The target, a bacterioferritin from a Clostridia bacterium, poses a problem of mixed chemistry. Its site spans helices and loops in which leucine, isoleucine, valine and methionine lie among glutamates, asparagines and a serine. A binder must cover the nonpolar surface without stranding the polar groups beside it.

Target sequence: MQGSPKLIEALNALLADELAAINQYIVHAEMCEDWGYGKLHKSFEKRAIREMIHAEKLIGRILFLGGTPIVSNLGEIHIGSTVPKQLEYDREAEERAIKAYNDAIVLASEERDYATRDMLQDILNDEDEHLDELEEMLDQIEQMTLPMFLATQVE

The starting design is an 89-residue minibinder that meets the site with its third and fourth helices.

Starting sequence: DEEEKKLIDEIKKYIKKLIKKLKNSEDPETKKLVKMFSKALKKPPDEYTEEDLNELFIAIIKQKSLDIKDKTKMLILLIRLMQLMKENQ

Modelled complex:
């Protein structure tokens, strides 16, 4: 099937951001493992795996539309030196992703590509869930303090 | 450069692990990936092109018989290598 160049470009822009997110979340996961925060390690790792699934869906759709996936063009990566900074950078990445997915959903609808629009909606819902989880952890840090929050993340 | 060489060595080490996991599959797509992996192991580091890595990346991400953790680790390594290659050009 032949997709519009505009839609393919938007999908490749999303792919670049997904690849950056995978890298950022894995680095944060490994830092938390090194610090002994096993629950945070698993949480960040699971999230990176979900972003990998998003990248797979984007690549598959770009190929179906007759485009060429661009995997060498990474979006921005921000590594937090502390757990609160990691959560803040991850939240900011999710907020940017949500905005970009909403914009791509509008474009897919304008192109009357409802299969792409539906795929993007599923990913957007997953990004909303991740943002909610990040905000919950940041709220917990504010309410119980960082040392108490980190104590709940050991193992 | 030295950083690139280290990353290529790590990638090849991981490719060897994945070949062992996949070599007995009868699935045609898995056999194709194993062939691509074997070819990548034999290629000298200075002969890798961006196109070679992009093709390998896409083949890995589409492979359904690889467990997701292995996919993620391999793809992160490939992304880092492609980025280093772009920076060195």
């Amino acid at each position: 099937m032949q997709g519009s160049p505009k839609l393919i470009e938007a999908l490749n822009a999303l792919l670049a951001d997904e690849l950056a997110a995978i890298n950022q979340y894995i680095v944060h996961a490994e830092m938390c493992e090194d610090w002994g925060y096993g629950k945070l390690h698993k949480s960040f790792e699971k999230r990176a795996i979900r972003e990998m699934i998003h990248a797979e869906k984007l690549i598959g759709r770009i190929l179906f539309l007759g485009g060429t996936p661009i995997v060498s063009n990474l979006g921005e990566i921000h590594i937090g030196s502390t757990v609160p900074k990691q959560l803040e950078y991850d939240r900011e990445a999710e907020e940017r992703a949500i905005k970009a997915y909403n914009d791509a959903i509008v474009l897919a609808s304008e192109e009357r590509d409802y299969a792409t629009r539906d795929m993007l909606q599923d990913i957007l819902n997953d990004e909303d869930e991740h943002l909610d989880e990040l905000e919950e952890m940041l709220d917990q840090i504010e309410q119980m303090t960082l040392p108490m929050f980190l104590a709940t993340q050991v193992e | 450069d030295e950083e690139e060489k280290k990353l290529i060595d790590e990638i090849k080490k991981y490719i060897k692990k994945l070949i062992k996991k996949l070599k007995n599959s009868e699935d045609p797509e898995t056999k194709k990936l194993v062939k691509m992996f074997s070819k990548a192991l034999k290629k000298p580091p200075d002969e890798y092109t961006e196109e070679d890595l992009n093709e390998l990346f896409i083949a890995i991400i589409k492979q359904k018989s690889l467990d997701i953790k292995d996919k993620t680790k391999m793809l992160i390594l490939l992304i880092r290598l492609m980025q280093l290659m772009k920076e060195n050009q």

Every structure and binding outcome here is computed, not measured. Each trial modifies the current lead, initially the starting design, and is compared with it. All replacements are in the binder.

## Trial 1: Ile76 and Lys86

With leucine in place of Ile76 and arginine in place of Lys86, predicted binding stays level. In helix 4, Ile76 originally rests against target Ile26, while Lys86 grazes target Ser72 and Asn73. Both replacements preserve chemical character, but the variant cannot be placed reliably, so its contacts are unknown. Neither is kept.

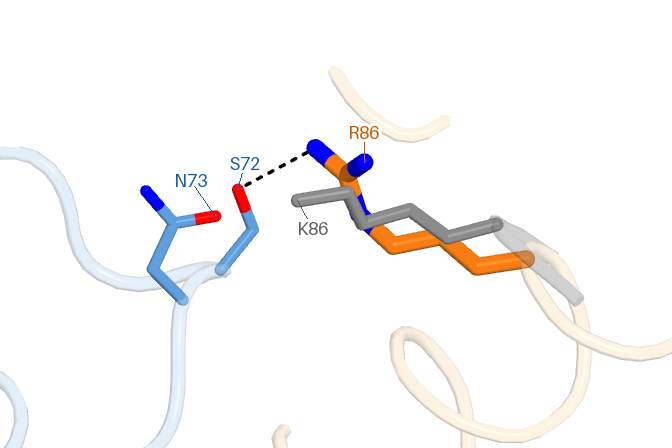
Arginine (orange) in place of Lys86 (gray), with target Ser72 and Asn73 (blue). Here and below, any dashes link polar atoms that lie close in one sampled model; the discussion ignores those that don't recur across predictions.

## Trial 2: Ile58 and Ile79

The model estimates that phenylalanine in place of Ile58, with serine in place of Ile79, greatly boosts binding. On helix 3, the larger Phe58 extends the contact with target Pro69 to Val71. On helix 4, Ser79 trades nonpolar contacts with target Leu19 and Leu74 for a hydrogen bond to the Val71 backbone, and nearby Gln83 gains one to the Leu74 backbone. A closer fit to the target loop may explain the gain, though neither replacement is isolated. This variant becomes the current lead.

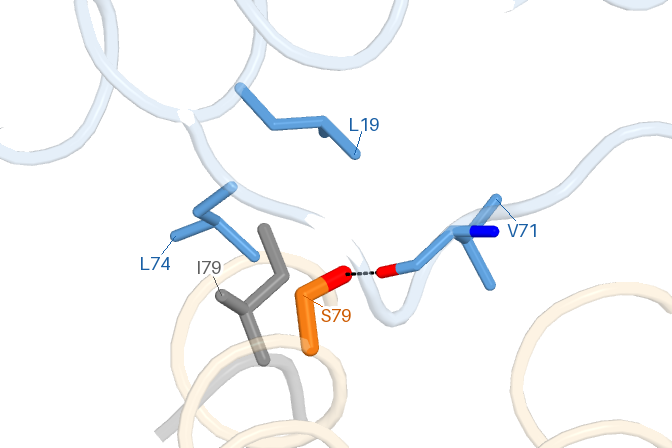
Serine in place of Ile79, with target Leu19, Val71 and Leu74.

## Trial 3: Arg80

Computationally, the binder carrying leucine in place of Arg80 compares very unfavorably with the current lead. Arg80, on helix 4, lies against target Asn23, and the variant has no dependable binding geometry. A shorter, nonpolar side chain may be a poor neighbor for that amide. Arg80 stays.

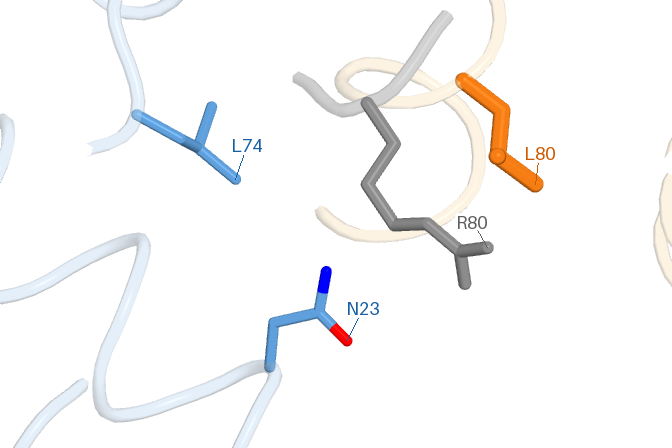
Leucine in place of Arg80, overlaid on the earlier design's pose, with target Asn23 and Leu74.

## Trial 4: Glu50, Phe57 and Arg80

For lysine in place of Glu50, leucine in place of Phe57 and lysine in place of Arg80, the predicted effect is strongly unfavorable. In the lead, Glu50 hydrogen-bonds to target Ser72, Phe57 covers Ile59 and Val71, and Arg80 meets Asn23. The variant reverses a charge and removes a ring on helix 3, and loses the guanidinium group on helix 4. Its placement is uncertain and the cause cannot be singled out. All are dropped.

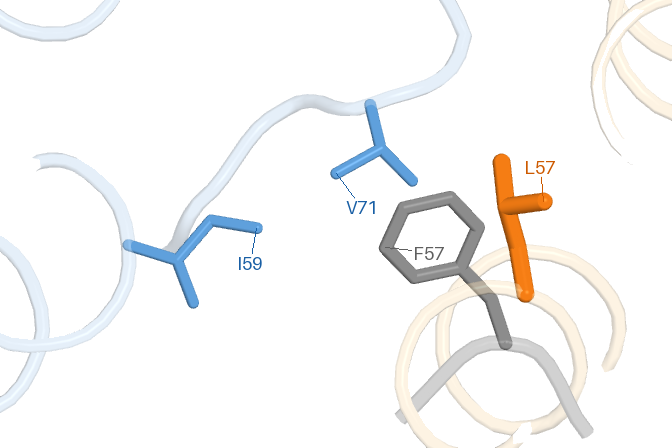
Leucine in place of Phe57, with target Ile59 and Val71.

## Trial 5: Arg80

The variant with methionine in place of Arg80 is likely to bind far less avidly than the current lead. No reliable arrangement emerges to succeed the contact with target Asn23. Methionine is long and flexible, so this result, alongside leucine's, suggests that arginine's polar tip matters. The lead is unchanged.

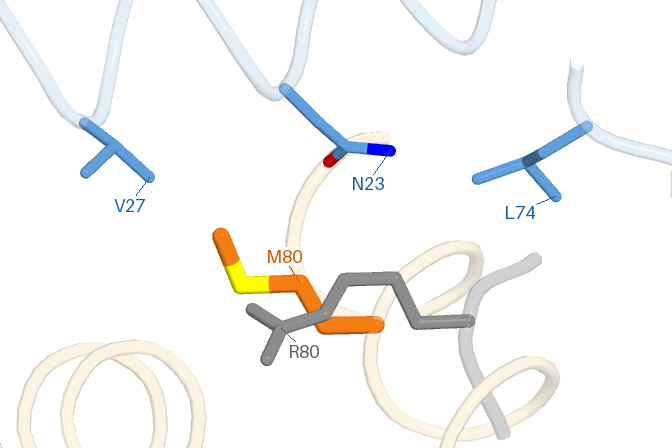
Methionine in place of Arg80, with target Asn23, Val27 and Leu74.

## Trial 6: Met82

With glutamine in place of Met82, binding is expected to decrease sharply. Met82, late in helix 4, lies over target Val71 and Ser72, whereas the variant finds no trustworthy pose. Glutamine is similar in length, so the likely cost is putting an amide against valine's nonpolar surface. Met82 is retained.

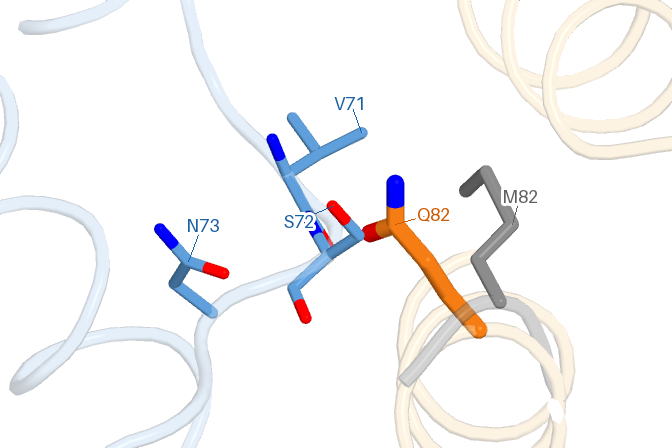
Glutamine in place of Met82, overlaid on the earlier design's pose, with target Val71, Ser72 and Asn73.

## Trial 7: Glu50

With aspartate in place of Glu50, predicted binding falls. The hydrogen bond from helix 3 to target Ser72 disappears, and Asp50 finds no lasting partner on the target. Aspartate keeps the charge but is one methylene shorter, which points to reach as the requirement. Glu50 stays.

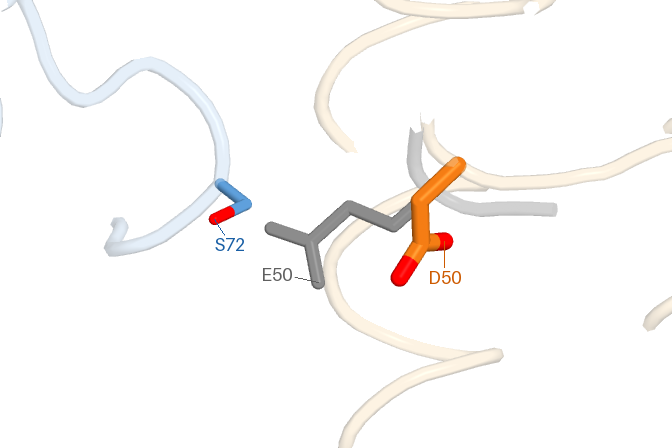
Aspartate in place of Glu50, with target Ser72.

## Trial 8: Ile68

The model estimates that methionine in place of Ile68 boosts binding. Early in helix 4, Ile68 meets target Ile49, while Met68 also reaches Met52 and Glu56. The longer, unbranched chain probably covers more of this target helix, outweighing a lost contact between binder Lys69 and Ile49. Met68 joins the lead.

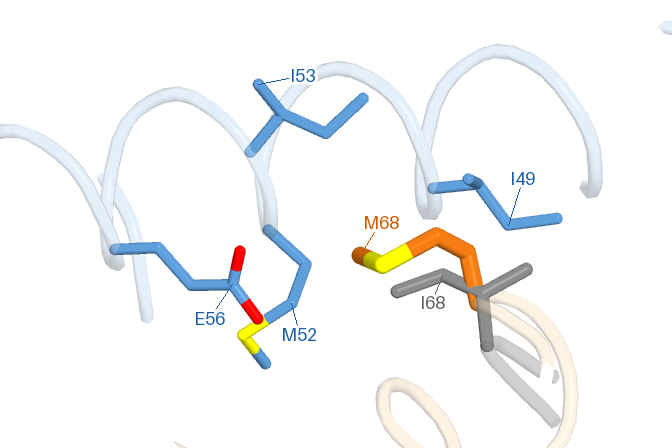
Methionine in place of Ile68, with target Ile49, Met52, Ile53 and Glu56.

## Trial 9: Phe58 and Lys71

Computationally, the binder carrying tyrosine in place of Phe58 and arginine in place of Lys71 binds comparably to the current lead. Phe58 sits firmly against target Ile59, Pro69 and Val71, whereas Tyr58 only brushes these and Leu63. Arg71, on helix 4, preserves the salt bridge to target Glu56. Keeping a ring and a positive charge seems sufficient, but brings no advantage. Neither is adopted.

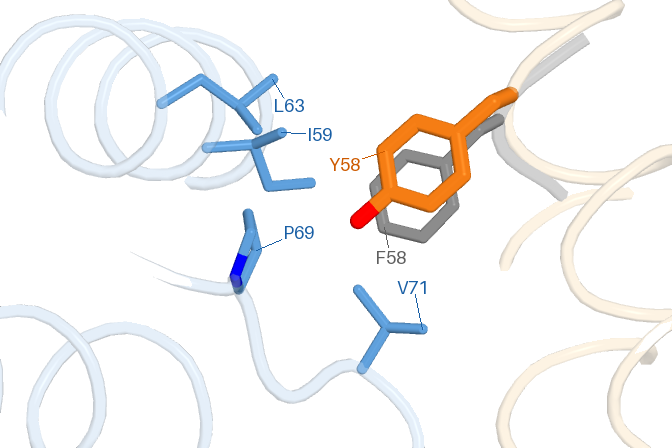
Tyrosine in place of Phe58, with target Ile59, Leu63, Pro69 and Val71.

## Trial 10: Ile61 and Ile76

For methionine in place of Ile61 and asparagine in place of Ile76, the predicted effect is strongly unfavorable. Met61, on helix 3, keeps target Glu56 and Ile59 and adds Met52. Asn76 hydrogen-bonds to target Asn23 but gives up isoleucine's contacts with Leu19 and Ile22. Binder Ser79 also loses its bond to the target backbone, and Lys73 its salt bridge to Glu45. An amide beside nonpolar residues may be costly, although the replacements are not separated. Both are discarded.

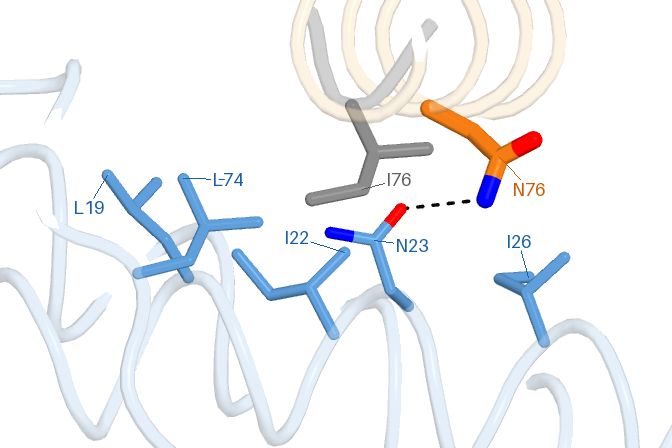
Asparagine in place of Ile76, with target Leu19, Ile22, Asn23, Ile26 and Leu74.

## Trial 11: Asn54

The variant with valine in place of Asn54 is likely to bind far less avidly than the current lead. Asn54, on helix 3, only skims target Val71, and Val54 makes no persistent contact. Binder Ile61 loses target Ile59, and Lys73 switches its salt bridge from Glu45 to Glu30. The direct contacts do not explain so large a loss, though β-branched valine may disturb the helix. Asn54 stays.

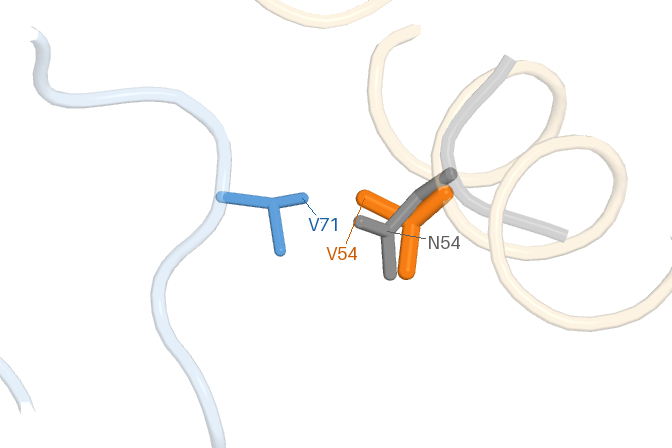
Valine in place of Asn54, with target Val71.

## Trial 12: Lys71

With histidine in place of Lys71, binding is expected to decrease sharply. The salt bridge to target Glu56 gives way to marginal contact with Met52 and Glu56. Histidine is shorter and mostly neutral, so, given arginine's retention of the bridge, this position appears to need a long cation. Lys71 is retained.

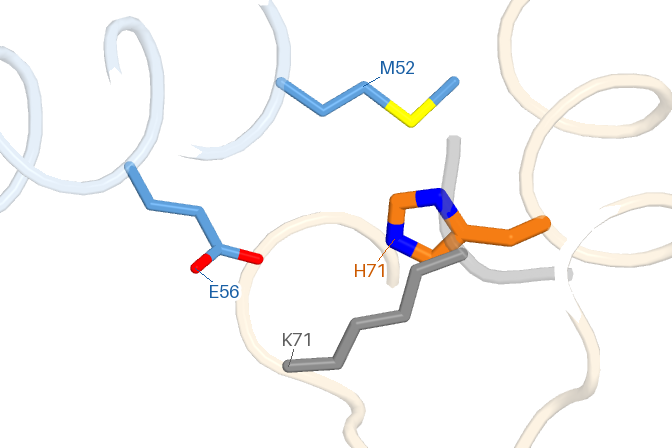
Histidine in place of Lys71, with target Met52 and Glu56.

## Trial 13: Lys69

With leucine in place of Lys69, predicted binding rises. This helix 4 position gives up a salt bridge to target Glu45, but leucine still lies against that residue and adds Ile49. Binder Lys73 also gains contact with target Ile26. Covering nonpolar surface seems worth more here than the ion pair. Leu69 is carried forward.

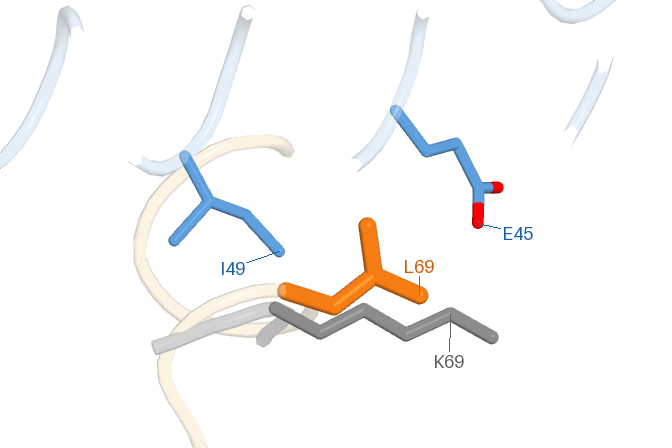
Leucine in place of Lys69, with target Glu45 and Ile49.

## Trial 14: Phe57, Ile76 and Lys86

The model estimates that tryptophan in place of Phe57, valine in place of Ile76 and arginine in place of Lys86 together leave binding essentially unchanged. Trp57 still covers target Ile59 and Val71. The smaller Val76 keeps Ile22 and Asn23 but loses Leu19, and Arg86 reproduces lysine's hydrogen bonds to Ser72 and Asn73. Largely preserved contacts fit the level result, and the lead stands.

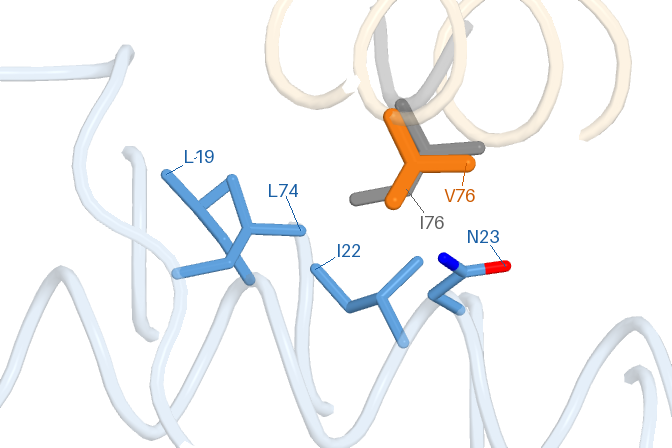
Valine in place of Ile76, with target Leu19, Ile22, Asn23 and Leu74.

## Trial 15: Phe58, Ile61 and Gln83

Computationally, the binder carrying asparagine in place of Phe58, leucine in place of Ile61 and glutamate in place of Gln83 compares very unfavorably with the current lead. Asn58 abandons target Ile59, Pro69 and Val71, while Leu61 keeps Glu56 and Ile59. Glu83 stays against target Ser72 and Leu74 but, lacking an amide donor, loses the bond to the Leu74 backbone. Either the missing ring or the missing bond could be responsible. None is kept.

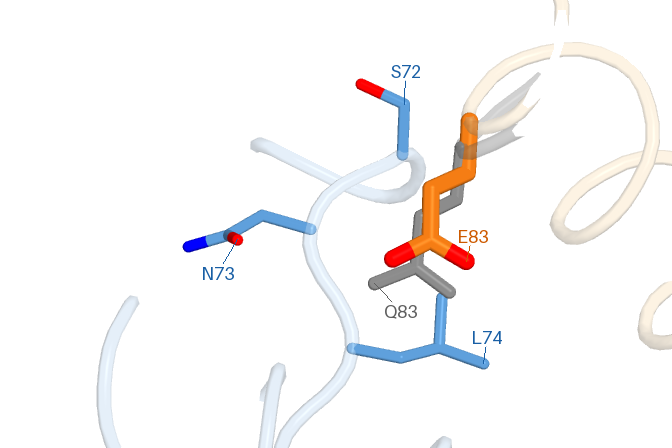
Glutamate in place of Gln83, with target Ser72, Asn73 and Leu74.

## Trial 16: Ile61, Leu75 and Ile76

For methionine in place of Ile61, methionine in place of Leu75 and glycine in place of Ile76, the predicted effect is favorable. Met61 maintains contact with target Glu56 and Ile59, and Met75 with Met52. Gly76 surrenders side-chain contacts with Leu19, Ile22 and Asn23, but its backbone hydrogen-bonds to Asn23. Binder Phe57 gains target Leu19, Met68 gains Ile53, and Lys71 gains Met52.

Glycine may let helix 4 settle closer, though no replacement can be credited alone. The Ser79 hydrogen bond and Lys73 salt bridge vanish as in trial 10, so their loss alone probably does not explain that result. This variant becomes the current lead.

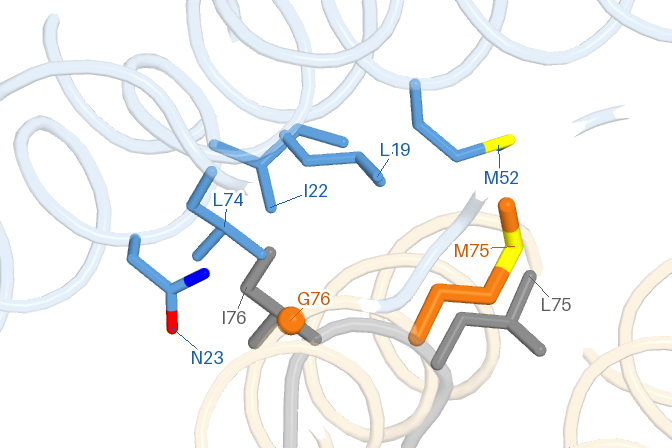
Glycine in place of Ile76 and methionine in place of Leu75, with target Leu19, Ile22, Asn23, Met52 and Leu74.

## Trial 17: Asp52 and Asn54

The variant with alanine in place of Asp52 and glutamate in place of Asn54 is likely to bind about as well as the current lead. On helix 3, binder position 52 has no sustained target contact in either form, and Glu54 skims target Val71 as asparagine does. Unlike valine, glutamate is polar and suits a helix, which may explain the tolerance. Neither is adopted.

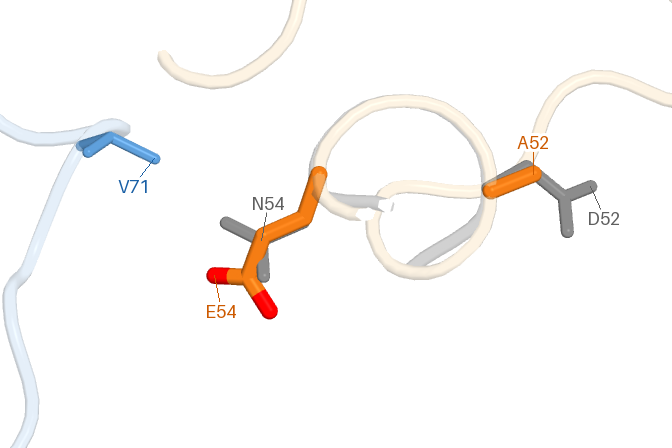
Glutamate in place of Asn54 and alanine in place of Asp52, with target Val71.

## Trial 18: Glu4, Ile15 and Asn54

With isoleucine in place of Glu4, methionine in place of Ile15 and glutamate in place of Asn54, binding is expected to stay level. Positions 4 and 15, in helix 1, do not engage the target before or after, and Glu54 again only grazes target Val71. The interface is little altered, and the lead is retained.

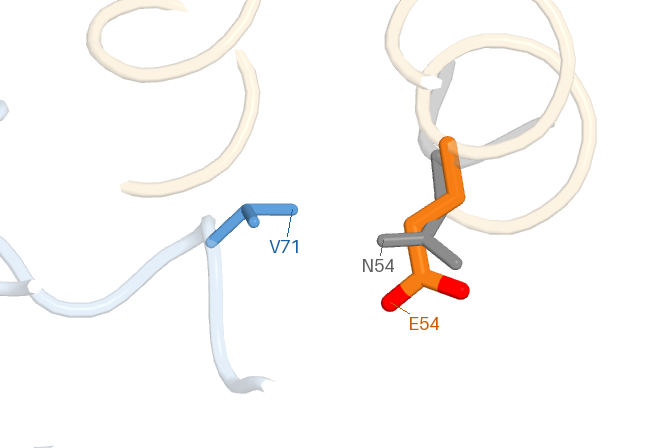
Glutamate in place of Asn54, with target Val71.

## The final design

The best design overall comes from trial 16 and carries Phe58, Met61, Met68, Leu69, Met75, Gly76 and Ser79. Its interface is modelled with confidence, and its predicted binding far exceeds that of the starting design.

Final sequence: DEEEKKLIDEIKKYIKKLIKKLKNSEDPETKKLVKMFSKALKKPPDEYTEEDLNELFFAIMKQKSLDMLDKTKMMGLLSRLMQLMKENQ

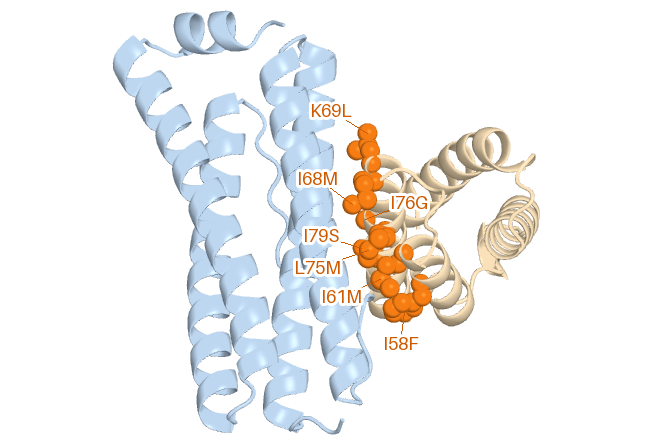
The final complex, with the target pale blue, the binder pale orange and side chains that differ from the start as orange spheres.

## What the target wants

The predictions favor broad nonpolar coverage. Aromatic rings at binder positions 57 and 58 cover target Leu19, Ile59, Pro69 and Val71, with Met61 against Glu56 and Ile59 and Met82 over Val71 and Ser72. Met68, Leu69, Thr72 and Met75 cover the patch around target Ile49 and Met52. Small residues at binder positions 76 and 79 suit the region near target Leu19 and Asn23, although each is supported only in combination.

The favored polar groups are specific: binder Glu50 to reach target Ser72, lysine or arginine at 71 for Glu56, Arg80 beside Asn23, and Gln83 as a donor to the Leu74 backbone.

The predictions argue against shortening Glu50, valine at 54, histidine at 71, nonpolar residues at 80 and glutamine at 82. Asparagine at 58 or 76 and glutamate at 83 are also suspect, on evidence from combined replacements only. Binder Glu10 remains near the like-charged target Glu30, a possible repulsion that is untested.